Interviewer: Our target, a DUF3617 family protein from Oxalobacteraceae, has an isoleucine just before the end of its chain, and a nanobody meets it there.

Target: MKHTFIALPFIAAFTALAHGASAWEWILRPADMKYVIYGGELGDPYTPTSHDVHAAFYIRGQAAKEMFKAMGPDKKSECFIEKDGRIREKEHVTCRFRPSQGYECDFGFDLTTGKSIGGSIC

Starting nanobody: QVQLVESGGGLVQPGGSLRLSCAASGFTISKRIMSWVRQAPGEGFEWVSSISLSGKARDGDSAKGRFTTSRDDAKNTLYLQMSNLQPEDTGVYYCATTDFGGFDFDSYSWGQGTQVTVSS

The two are predicted to dock like this:
């Protein structure tokens, strides 16, 4: 006999809805992220070397949405011109909301020092 | 609103040349990384070239030695000069831009594309 498995619906996820705002959990979640390793400057990059190497990270989806919500308030920026778009920034972390694309955040590092340098070209 | 409009595609014979244009509006072209991307019939997207903020072009393998990417900041327009075109260059050519570093198809704003057909 082959194994028969019946998947039950997940109901327990909503048992804390009455307490929703207090139901924080410290768990790792998957994220939609892309990256680039580069030398020079992000807008004029070249092949990295051991003495000139940076990383930029671009995150989307739920992680970006949560970061955006934590980084209020909204700011004005001449570099972000999307109609009904919103932008939030803290030092070198930038998050954007575009109605057509959703939430996106960027950040980056100088890999020779570990210092934050951002992930946006503007 | 960011808008990109490609033009200049058409039918050419092998060995021929075409100049593609991408008119940009809603942003300053020299403040973003601009790229050319193409898609052959039934194939995925292929990066053709990008131009940096300082105007330095970087070419994909298929473009090296044959295509030149440039921009005219006064006209807010990106160009792709293609020479020695071959049948395998046939496809739809798209102009794309992002305010992120590097190339990432998912984060780019895209034009509608212009058809390039190379056949005898």
């Amino acid at each position: 006999m082959k194994h028969t498995f019946i998947a039950l619906p997940f109901i327990a996820a909503f048992t804390a809805l009455a307490h929703g705002a207090s139901a924080w959990e410290w768990i790792l979640r998957p994220a939609d992220m892309k990256y680039v390793i580069y030398g020079g400057e992000l807008g004029d990059p070249y092949t990295p070397t051991s003495h000139d190497v940076h990383a930029a990270f671009y995150i989307r989806g739920q992680a970006a949405k949560e970061m955006f919500k934590a980084m209020g308030p909204d700011k004005k920026s001449e570099c972000f011109i999307e109609k009904d778009g919103r932008i939030r920034e803290k030092e070198h972390v930038t998050c954007r909301f575009r109605p057509s694309q959703g939430y996106e955040c960027d950040f980056g590092f100088d890999l020779t020092t570990g210092k934050s340098i951002g992930g946006s070209i503007c | 609103q960011v808008q990109l409009v490609e033009s200049g595609g058409g039918l050419v014979q092998p060995g021929g040349s075409l100049r593609l244009s991408c008119a940009a509006s809603g942003f300053t072209i020299s403040k973003r990384i601009m790229s050319w991307v193409r898609q052959a019939p039934g194939e995925g997207f292929e990066w053709v070239s990008s131009i940096s903020l300082s105007g330095k072009a970087r070419d994909g393998d298929s473009a090296k030695g044959r295509f030149t990417t440039s921009r005219d900041d006064a006209k807010n327009t990106l160009y792709l000069q293609m020479s020695n075109l071959q049948p395998e260059d046939t496809g739809v050519y798209y102009c794309a831009t992002t305010d992120f570093g590097g190339f990432d198809f998912d984060s780019y704003s895209w034009g509608q594309g212009t058809q390039v057909t190379v056949s005898s």

Both are numbered sequentially, without antibody numbering. What are we judging?

Designer: Interfaces in computed structures, so every contact and outcome is a prediction rather than a measurement. Each step mutates the nanobody's working design, the best so far, which stays unless I say otherwise.

Interviewer: Take serine 54 to alanine and arginine 58 to asparagine in CDR2, with phenylalanine 100 to leucine in CDR3. The originals hydrogen-bond to target Asp44, bond to Pro45's backbone, and pack against Tyr58 and Glu104, respectively. Would the variant lose grip?

Designer: No, its predicted grip stays about the same. Ala54 keeps only a backbone bond, Asn58 loses contact, and Leu100 retains just Tyr58. Binder Phe27 gains packing on target Ile81, perhaps compensating.

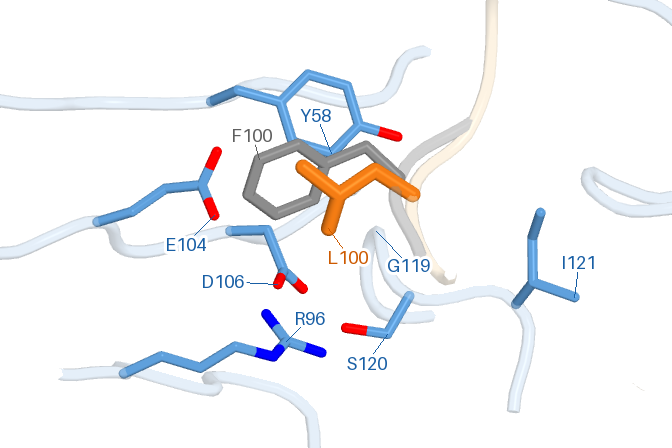
Phenylalanine 100 to leucine near target Tyr58 and Glu104, with the old side chain gray, the new orange and the target blue. Each close-up shows one of several predicted models, with close polar atoms joined by dashes; only those that persist from model to model count as bonds in the text.

Interviewer: Now CDR3: aspartate 99 to phenylalanine, aspartate 104 to serine and tyrosine 108 to arginine. Asp99 salt-bridges target Arg96 and Arg98 and pairs backbones with that isoleucine, Ile121. Asp104 bridges target Lys34; Tyr108 grazes Gln101. Any penalty?

Designer: Yes, a large predicted penalty, with no reliable pose. Removing two acids and adding a base probably suits this positive surface poorly.

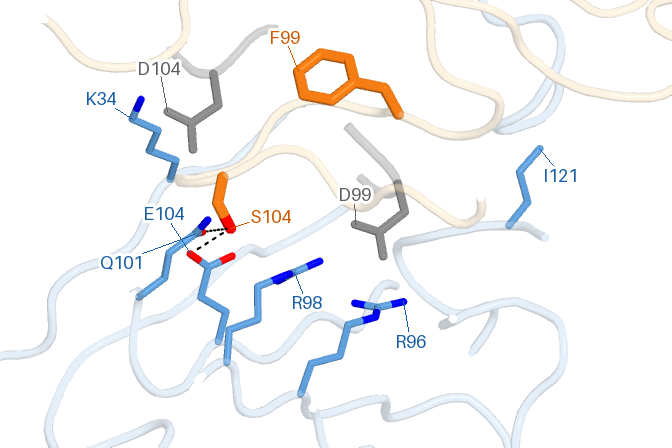
Aspartate 99 to phenylalanine and aspartate 104 to serine, near target Lys34, Arg96 and Arg98.

Interviewer: Consider lysine 31 to asparagine in CDR1 and leucine 53 to arginine in CDR2. Lys31 brushes target Ile121 and Cys122; Leu53 rests against Gly43 and Ile121. Does binding improve over the working design?

Designer: No, predicted binding declines. Asn31 only brushes Ile121, while Arg53 keeps leucine's contacts and adds a bond to Ile121's backbone. The contacts don't explain the decline.

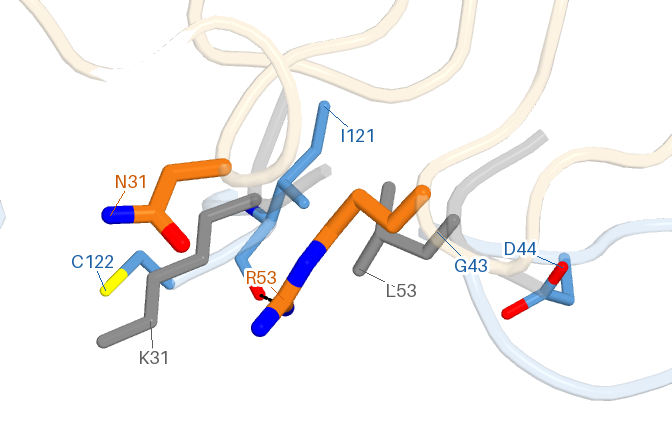
Leucine 53 to arginine and lysine 31 to asparagine, near target Gly43 and Ile121.

Interviewer: Next come phenylalanine 27 to tyrosine, serine 52 to tyrosine and glycine 101 to serine, one per CDR. The originals graze target Ile81, hydrogen-bond to Asp44, and bond through the backbone to Tyr58, respectively. How does affinity change?

Designer: Predicted affinity holds roughly steady. Tyr27 loses contact, Ser101 loses its bond, and Tyr52 trades its bond for added packing on target Pro45. Binder Ser107 gains a bond to target Glu104 as binder Asp106 loses its bridge to Lys34. The changes may cancel.

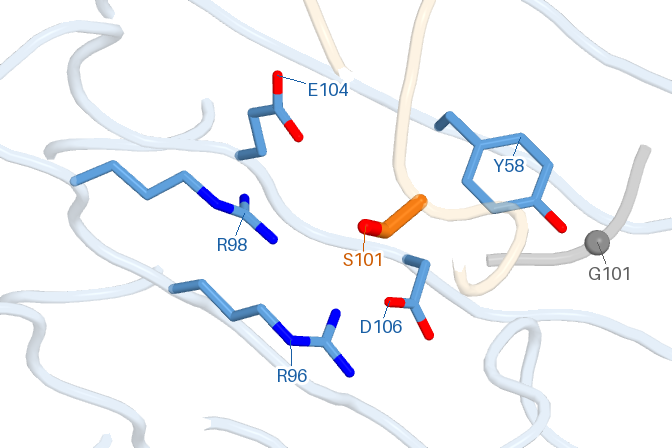
Glycine 101 to serine near target Tyr58, with the old binder laid onto the new pose.

Interviewer: Take arginine 32 to lysine and isoleucine 33 to leucine in CDR1, plus phenylalanine 100 to tyrosine. Arg32 bonds to target Cys79's backbone, Ile33 leans on Ile121, and Phe100 on Tyr58 and Glu104. Is binding enhanced?

Designer: No, it is essentially unaltered in the prediction. Tyr100 keeps the ring's packing and adds a hydrogen bond to Glu104, possibly offsetting Lys32's lost bond and Leu33's fainter contact.

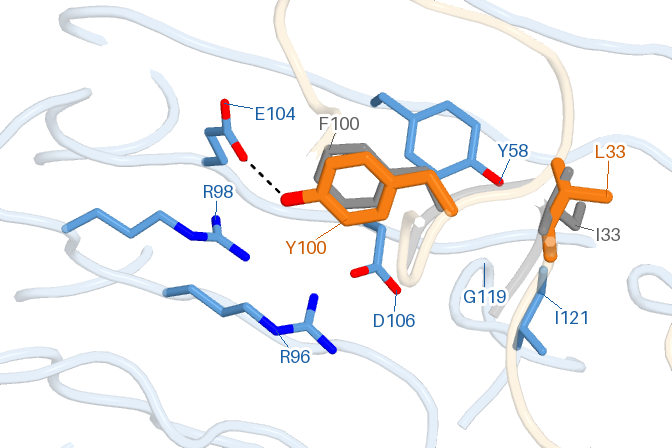
Phenylalanine 100 to tyrosine and isoleucine 33 to leucine, near target Tyr58, Glu104 and Ile121.

Interviewer: What about isoleucine 33 to asparagine, aspartate 99 to glutamine and phenylalanine 100 to leucine? The first two originals contact target Ile121, Asp99 also bridges the arginines, and Phe100 meets Tyr58 and Glu104. Would the grip loosen?

Designer: Yes, the predicted grip loosens greatly, leaving no trustworthy pose. Leu100 is tolerated earlier, so I suspect polar Asn33 beside hydrophobic Ile121, or the longer Gln99.

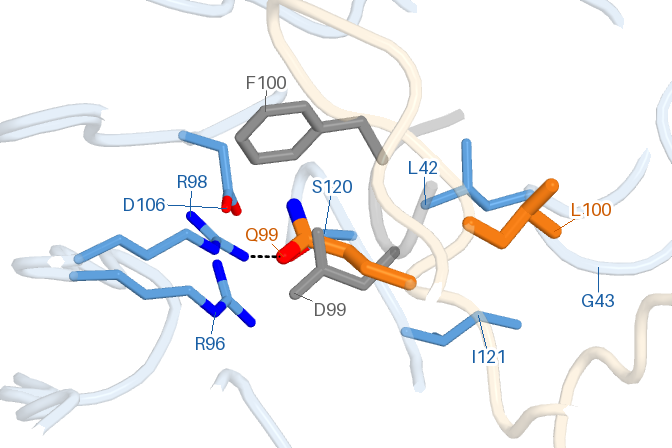
Aspartate 99 to glutamine and phenylalanine 100 to leucine, near target Arg96, Arg98 and Ile121.

Interviewer: Now lysine 56 to arginine and arginine 58 to histidine in CDR2, with aspartate 99 to alanine. Lys56 has no stable contact, Arg58 bonds to target Pro45, and Asp99 holds the arginines and Ile121. Any penalty?

Designer: None; it's a predicted bonus, and this becomes the working design. Arg56 salt-bridges target Asp44, bonds to the backbones of Asp44 and Pro45, and packs against Tyr46. Its guanidinium group, able to donate several hydrogen bonds, plausibly drives the gain. His58 only skims Pro45. Ala99 keeps just the backbone pairing, so those salt bridges appear dispensable.

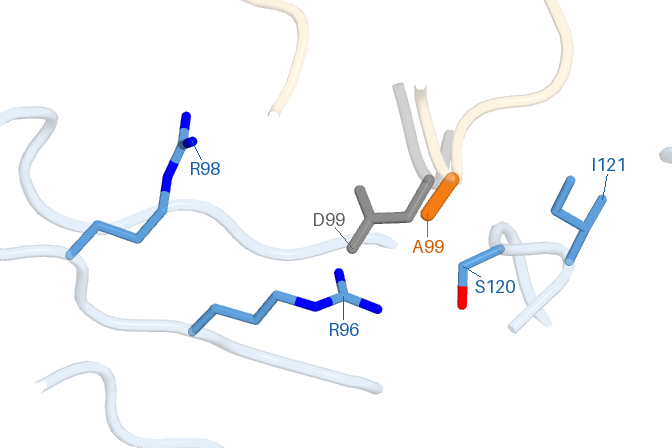
Aspartate 99 to alanine near target Arg96, Arg98 and Ile121.

Interviewer: Consider arginine 32 to asparagine, aspartate 104 to threonine and aspartate 106 to alanine. Arg32 bonds to target Cys79, and the acids bridge Lys34 and Arg60, respectively. Does this improve on the working design?

Designer: No, predicted binding declines sharply, and the pose is uncertain. The likeliest cause is leaving both target bases without their acidic partners.

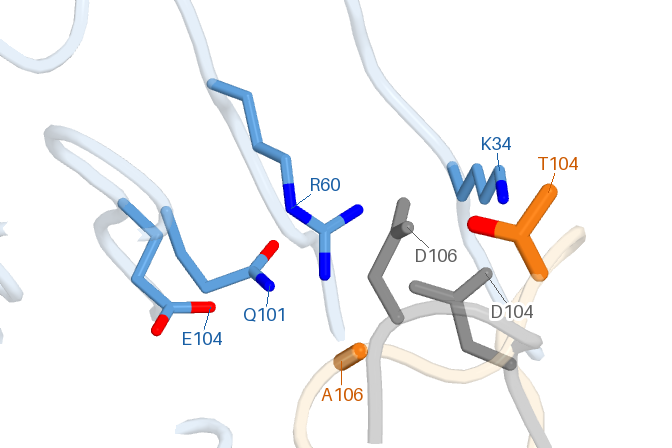
Aspartate 106 to alanine and aspartate 104 to threonine near target Lys34 and Arg60, with the variant laid onto the earlier design's pose.

Interviewer: Next are alanine 99 to asparagine and glycine 101 to valine. The originals make backbone bonds to target Ile121 and Tyr58, respectively. What happens to affinity?

Designer: Predicted affinity falls. Both bonds disappear: Asn99 only brushes its neighbours, and Val101 has no lasting contact. Branched valine may distort a loop shaped around glycine.

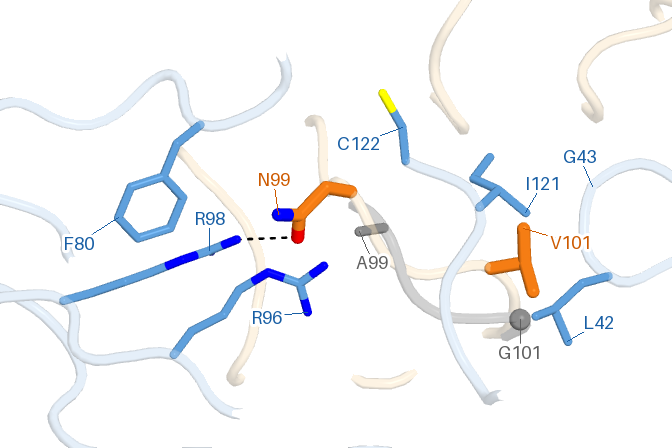
Alanine 99 to asparagine and glycine 101 to valine, near target Leu42, Arg96 and Ile121.

Interviewer: Take alanine 99 to asparagine with threonine 28 to isoleucine and isoleucine 29 to phenylalanine. Ala99 pairs with target Ile121; neither CDR1 residue makes steady contact. Is binding enhanced?

Designer: Yes, enhanced in the prediction, and all three join the working design. Asn99 now keeps the pairing, packs against target Arg96 and hydrogen-bonds to Arg98, which casts suspicion on valine in the previous step. Ile28 reaches target Glu78 and binder Lys31 meets Cys122, while Phe29 stays off the target. The added contacts probably share the credit.

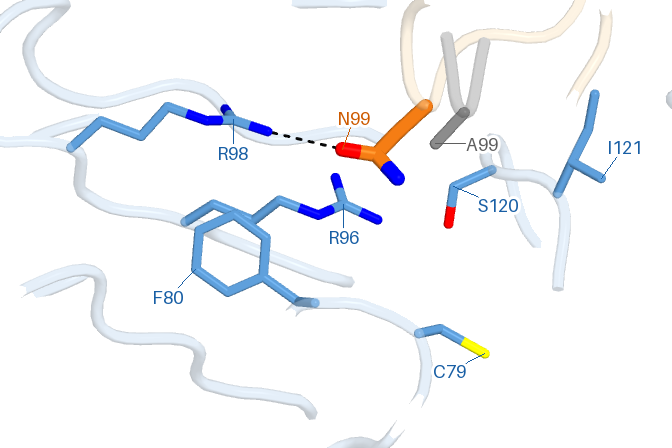
Alanine 99 to asparagine beside target Arg96, Arg98 and Ile121.

Interviewer: Now phenylalanine 100 to leucine with glycine 101 to valine. Both originals contact target Tyr58, and Phe100 also touches Glu104. Would it lose grip?

Designer: Yes, its predicted grip loosens. Val101 keeps the backbone bond and packs against target Val36, Tyr38, Leu42 and Pro45, but Leu100 loses Glu104 and binder Leu53 leaves Ile121. Valine's bulk may shift the neighbouring loops.

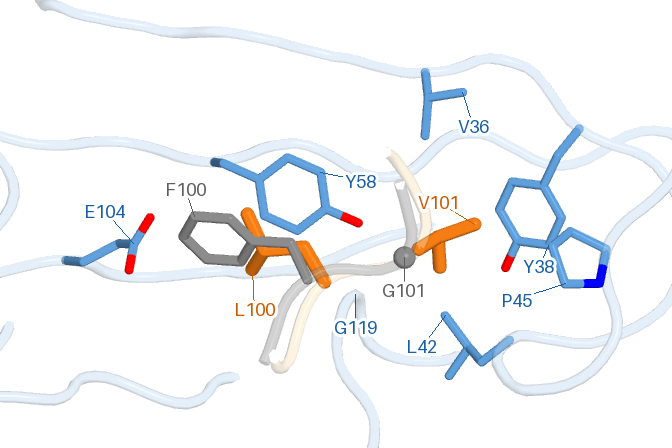
Glycine 101 to valine and phenylalanine 100 to leucine, near target Val36, Tyr38, Leu42 and Tyr58.

Interviewer: Consider isoleucine 33 to leucine, leucine 53 to histidine and aspartate 104 to glutamate. The hydrophobic pair covers target Gly43 and Ile121; Asp104 bridges Lys34 and Arg60. Any penalty?

Designer: Yes, a severe predicted penalty, without a dependable pose. Leu33 is tolerated earlier, so polar histidine or the longer acid may be the poor fit.

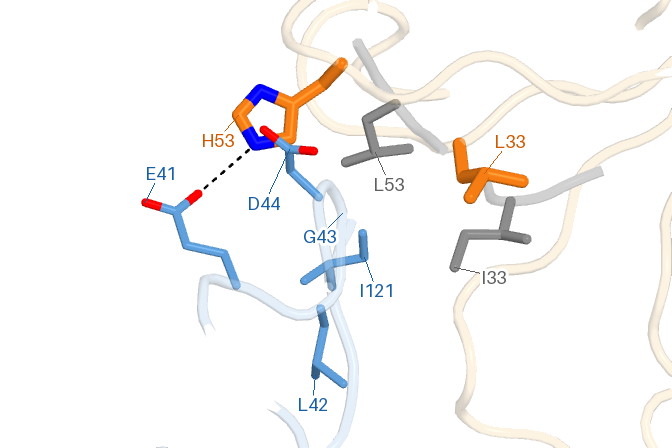
Isoleucine 33 to leucine and leucine 53 to histidine, near target Gly43 and Ile121.

Interviewer: Next, isoleucine 28 to threonine, serine 52 to threonine and arginine 56 to histidine. Ile28 touches target Glu78, Ser52 bonds to Asp44, and Arg56 holds Asp44 through Tyr46. Does binding improve?

Designer: No, predicted binding declines. Thr52 preserves serine's contacts, but Thr28 and His56 lose theirs. Shorter, mostly neutral histidine probably cannot replace arginine's reach and charge.

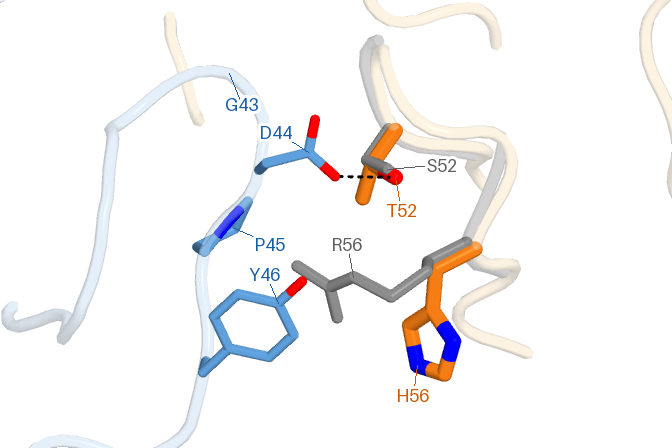
Serine 52 to threonine and arginine 56 to histidine, near target Asp44, Pro45 and Tyr46.

Interviewer: Take arginine 32 to phenylalanine and phenylalanine 103 to arginine. Neither original now touches the target consistently. How does affinity change?

Designer: Predicted affinity rises, and both enter the working design. Phe32 settles against target Cys79, Ile81 and Cys122, a hydrophobic patch that suits a ring. Binder Val2 and Asn99 also gain packing on Ile81, though Asn99 loses its bond to Arg98. Arg103 makes no steady contact, so Phe32 is the likelier contributor.

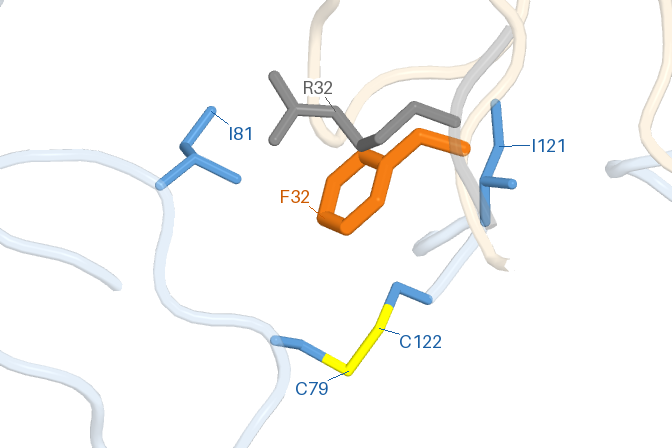
Arginine 32 to phenylalanine near target Cys79, Ile81 and Cys122.

Interviewer: Now threonine 98 to serine, asparagine 99 to alanine and glycine 101 to alanine. Thr98 grazes target Ile81, Asn99 contacts Ile81, Arg96 and Ile121, and Gly101 bonds to Tyr58. Is binding enhanced?

Designer: No, diminished in the prediction. The backbone bonds survive and Ala101 adds packing on target Leu42 and Tyr58. But Ser98 and Ala99 both leave Ile81, and Ala99 leaves Arg96, which may cost more.

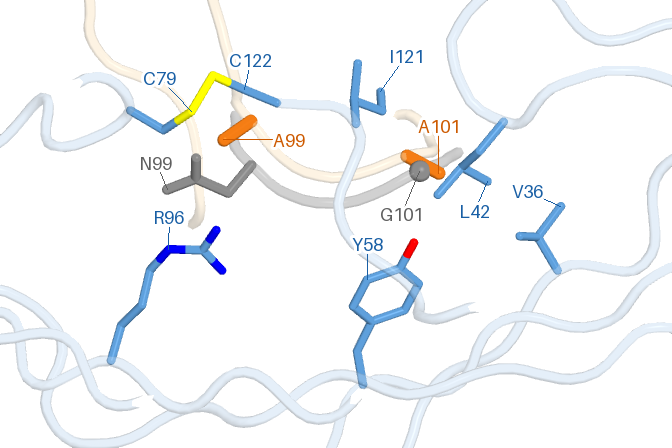
Asparagine 99 to alanine and glycine 101 to alanine, near target Leu42, Tyr58 and Arg96.

Interviewer: Consider serine 54 to valine, asparagine 99 to glycine and serine 109 to glycine. Ser54 bonds to target Asp44, Asn99 meets Ile81, Arg96 and Ile121, and Ser109 skims Ile81 and Arg98. Would the grip loosen?

Designer: Yes, it is expected to loosen. Val54 merely rests against Asp44, both glycines lose contact, and binder Ile33 slips off Ile121. Extra flexibility may undermine CDR3's backbone pairing.

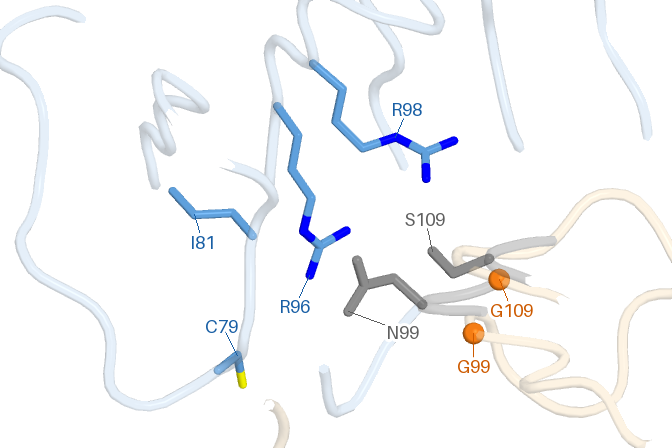
Asparagine 99 to glycine and serine 109 to glycine, near target Ile81, Arg96 and Arg98.

Interviewer: Take arginine 56 to histidine, threonine 98 to serine and asparagine 99 to aspartate. Arg56 holds target Asp44 through Tyr46, Thr98 grazes Ile81, and Asn99 contacts Ile81, Arg96 and Ile121. Any penalty?

Designer: Yes, a predicted penalty. Ser98 still grazes Ile81, and Asp99 bridges target Arg98 and bonds to Ile81's backbone, but loses the Ile121 pairing. His56 again loses arginine's whole network, probably a major cost.

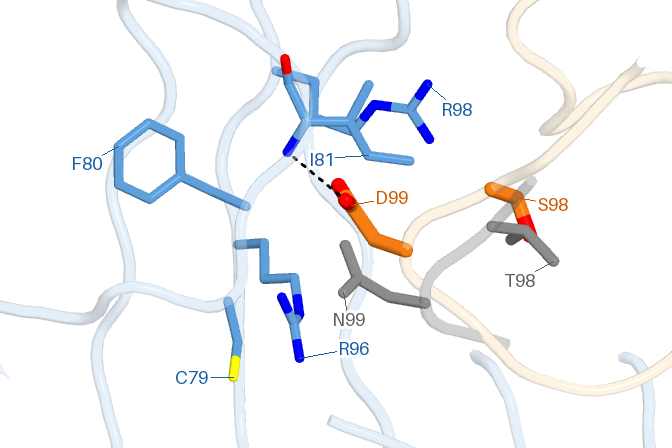
Asparagine 99 to aspartate and threonine 98 to serine, near target Ile81, Arg96 and Arg98.

Interviewer: Which design comes out best?

Designer: The one carrying Ile28, Phe29, Phe32, Arg56, His58, Asn99 and Arg103. Its predicted binding is far better than the start's, with a confidently modelled interface.

Final nanobody: QVQLVESGGGLVQPGGSLRLSCAASGFIFSKFIMSWVRQAPGEGFEWVSSISLSGRAHDGDSAKGRFTTSRDDAKNTLYLQMSNLQPEDTGVYYCATTNFGGRDFDSYSWGQGTQVTVSS

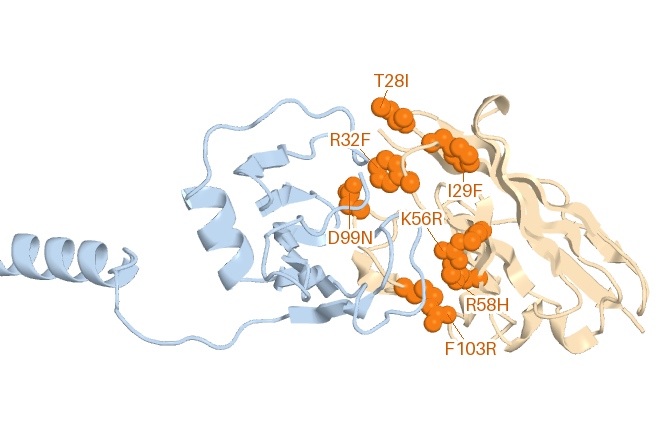
The final complex, target pale blue and binder pale orange, with side chains that differ from the start as orange spheres.

Interviewer: What does this target want from a binder?

Designer: Mutations come in groups, so individual preferences are inferred. The predictions favor hydrophobic cover: binder Ile33 and Leu53 over target Gly43 and Ile121, Phe32 against Cys79, Ile81 and Cys122, and Ile28 beside Glu78. Target Asp44 suits binder Arg56, supported by serines at 52 and 54. In CDR3, they favor a compact Asn99 pairing backbones with target Ile121, a ring at 100 and glycine at 101 beside Tyr58, and aspartates at 104 and 106 facing Lys34 and Arg60.

They argue against polar residues at binder positions 33 and 53, histidine at 56, large side chains or glycine at 99, valine at 101, and replacing Asp104.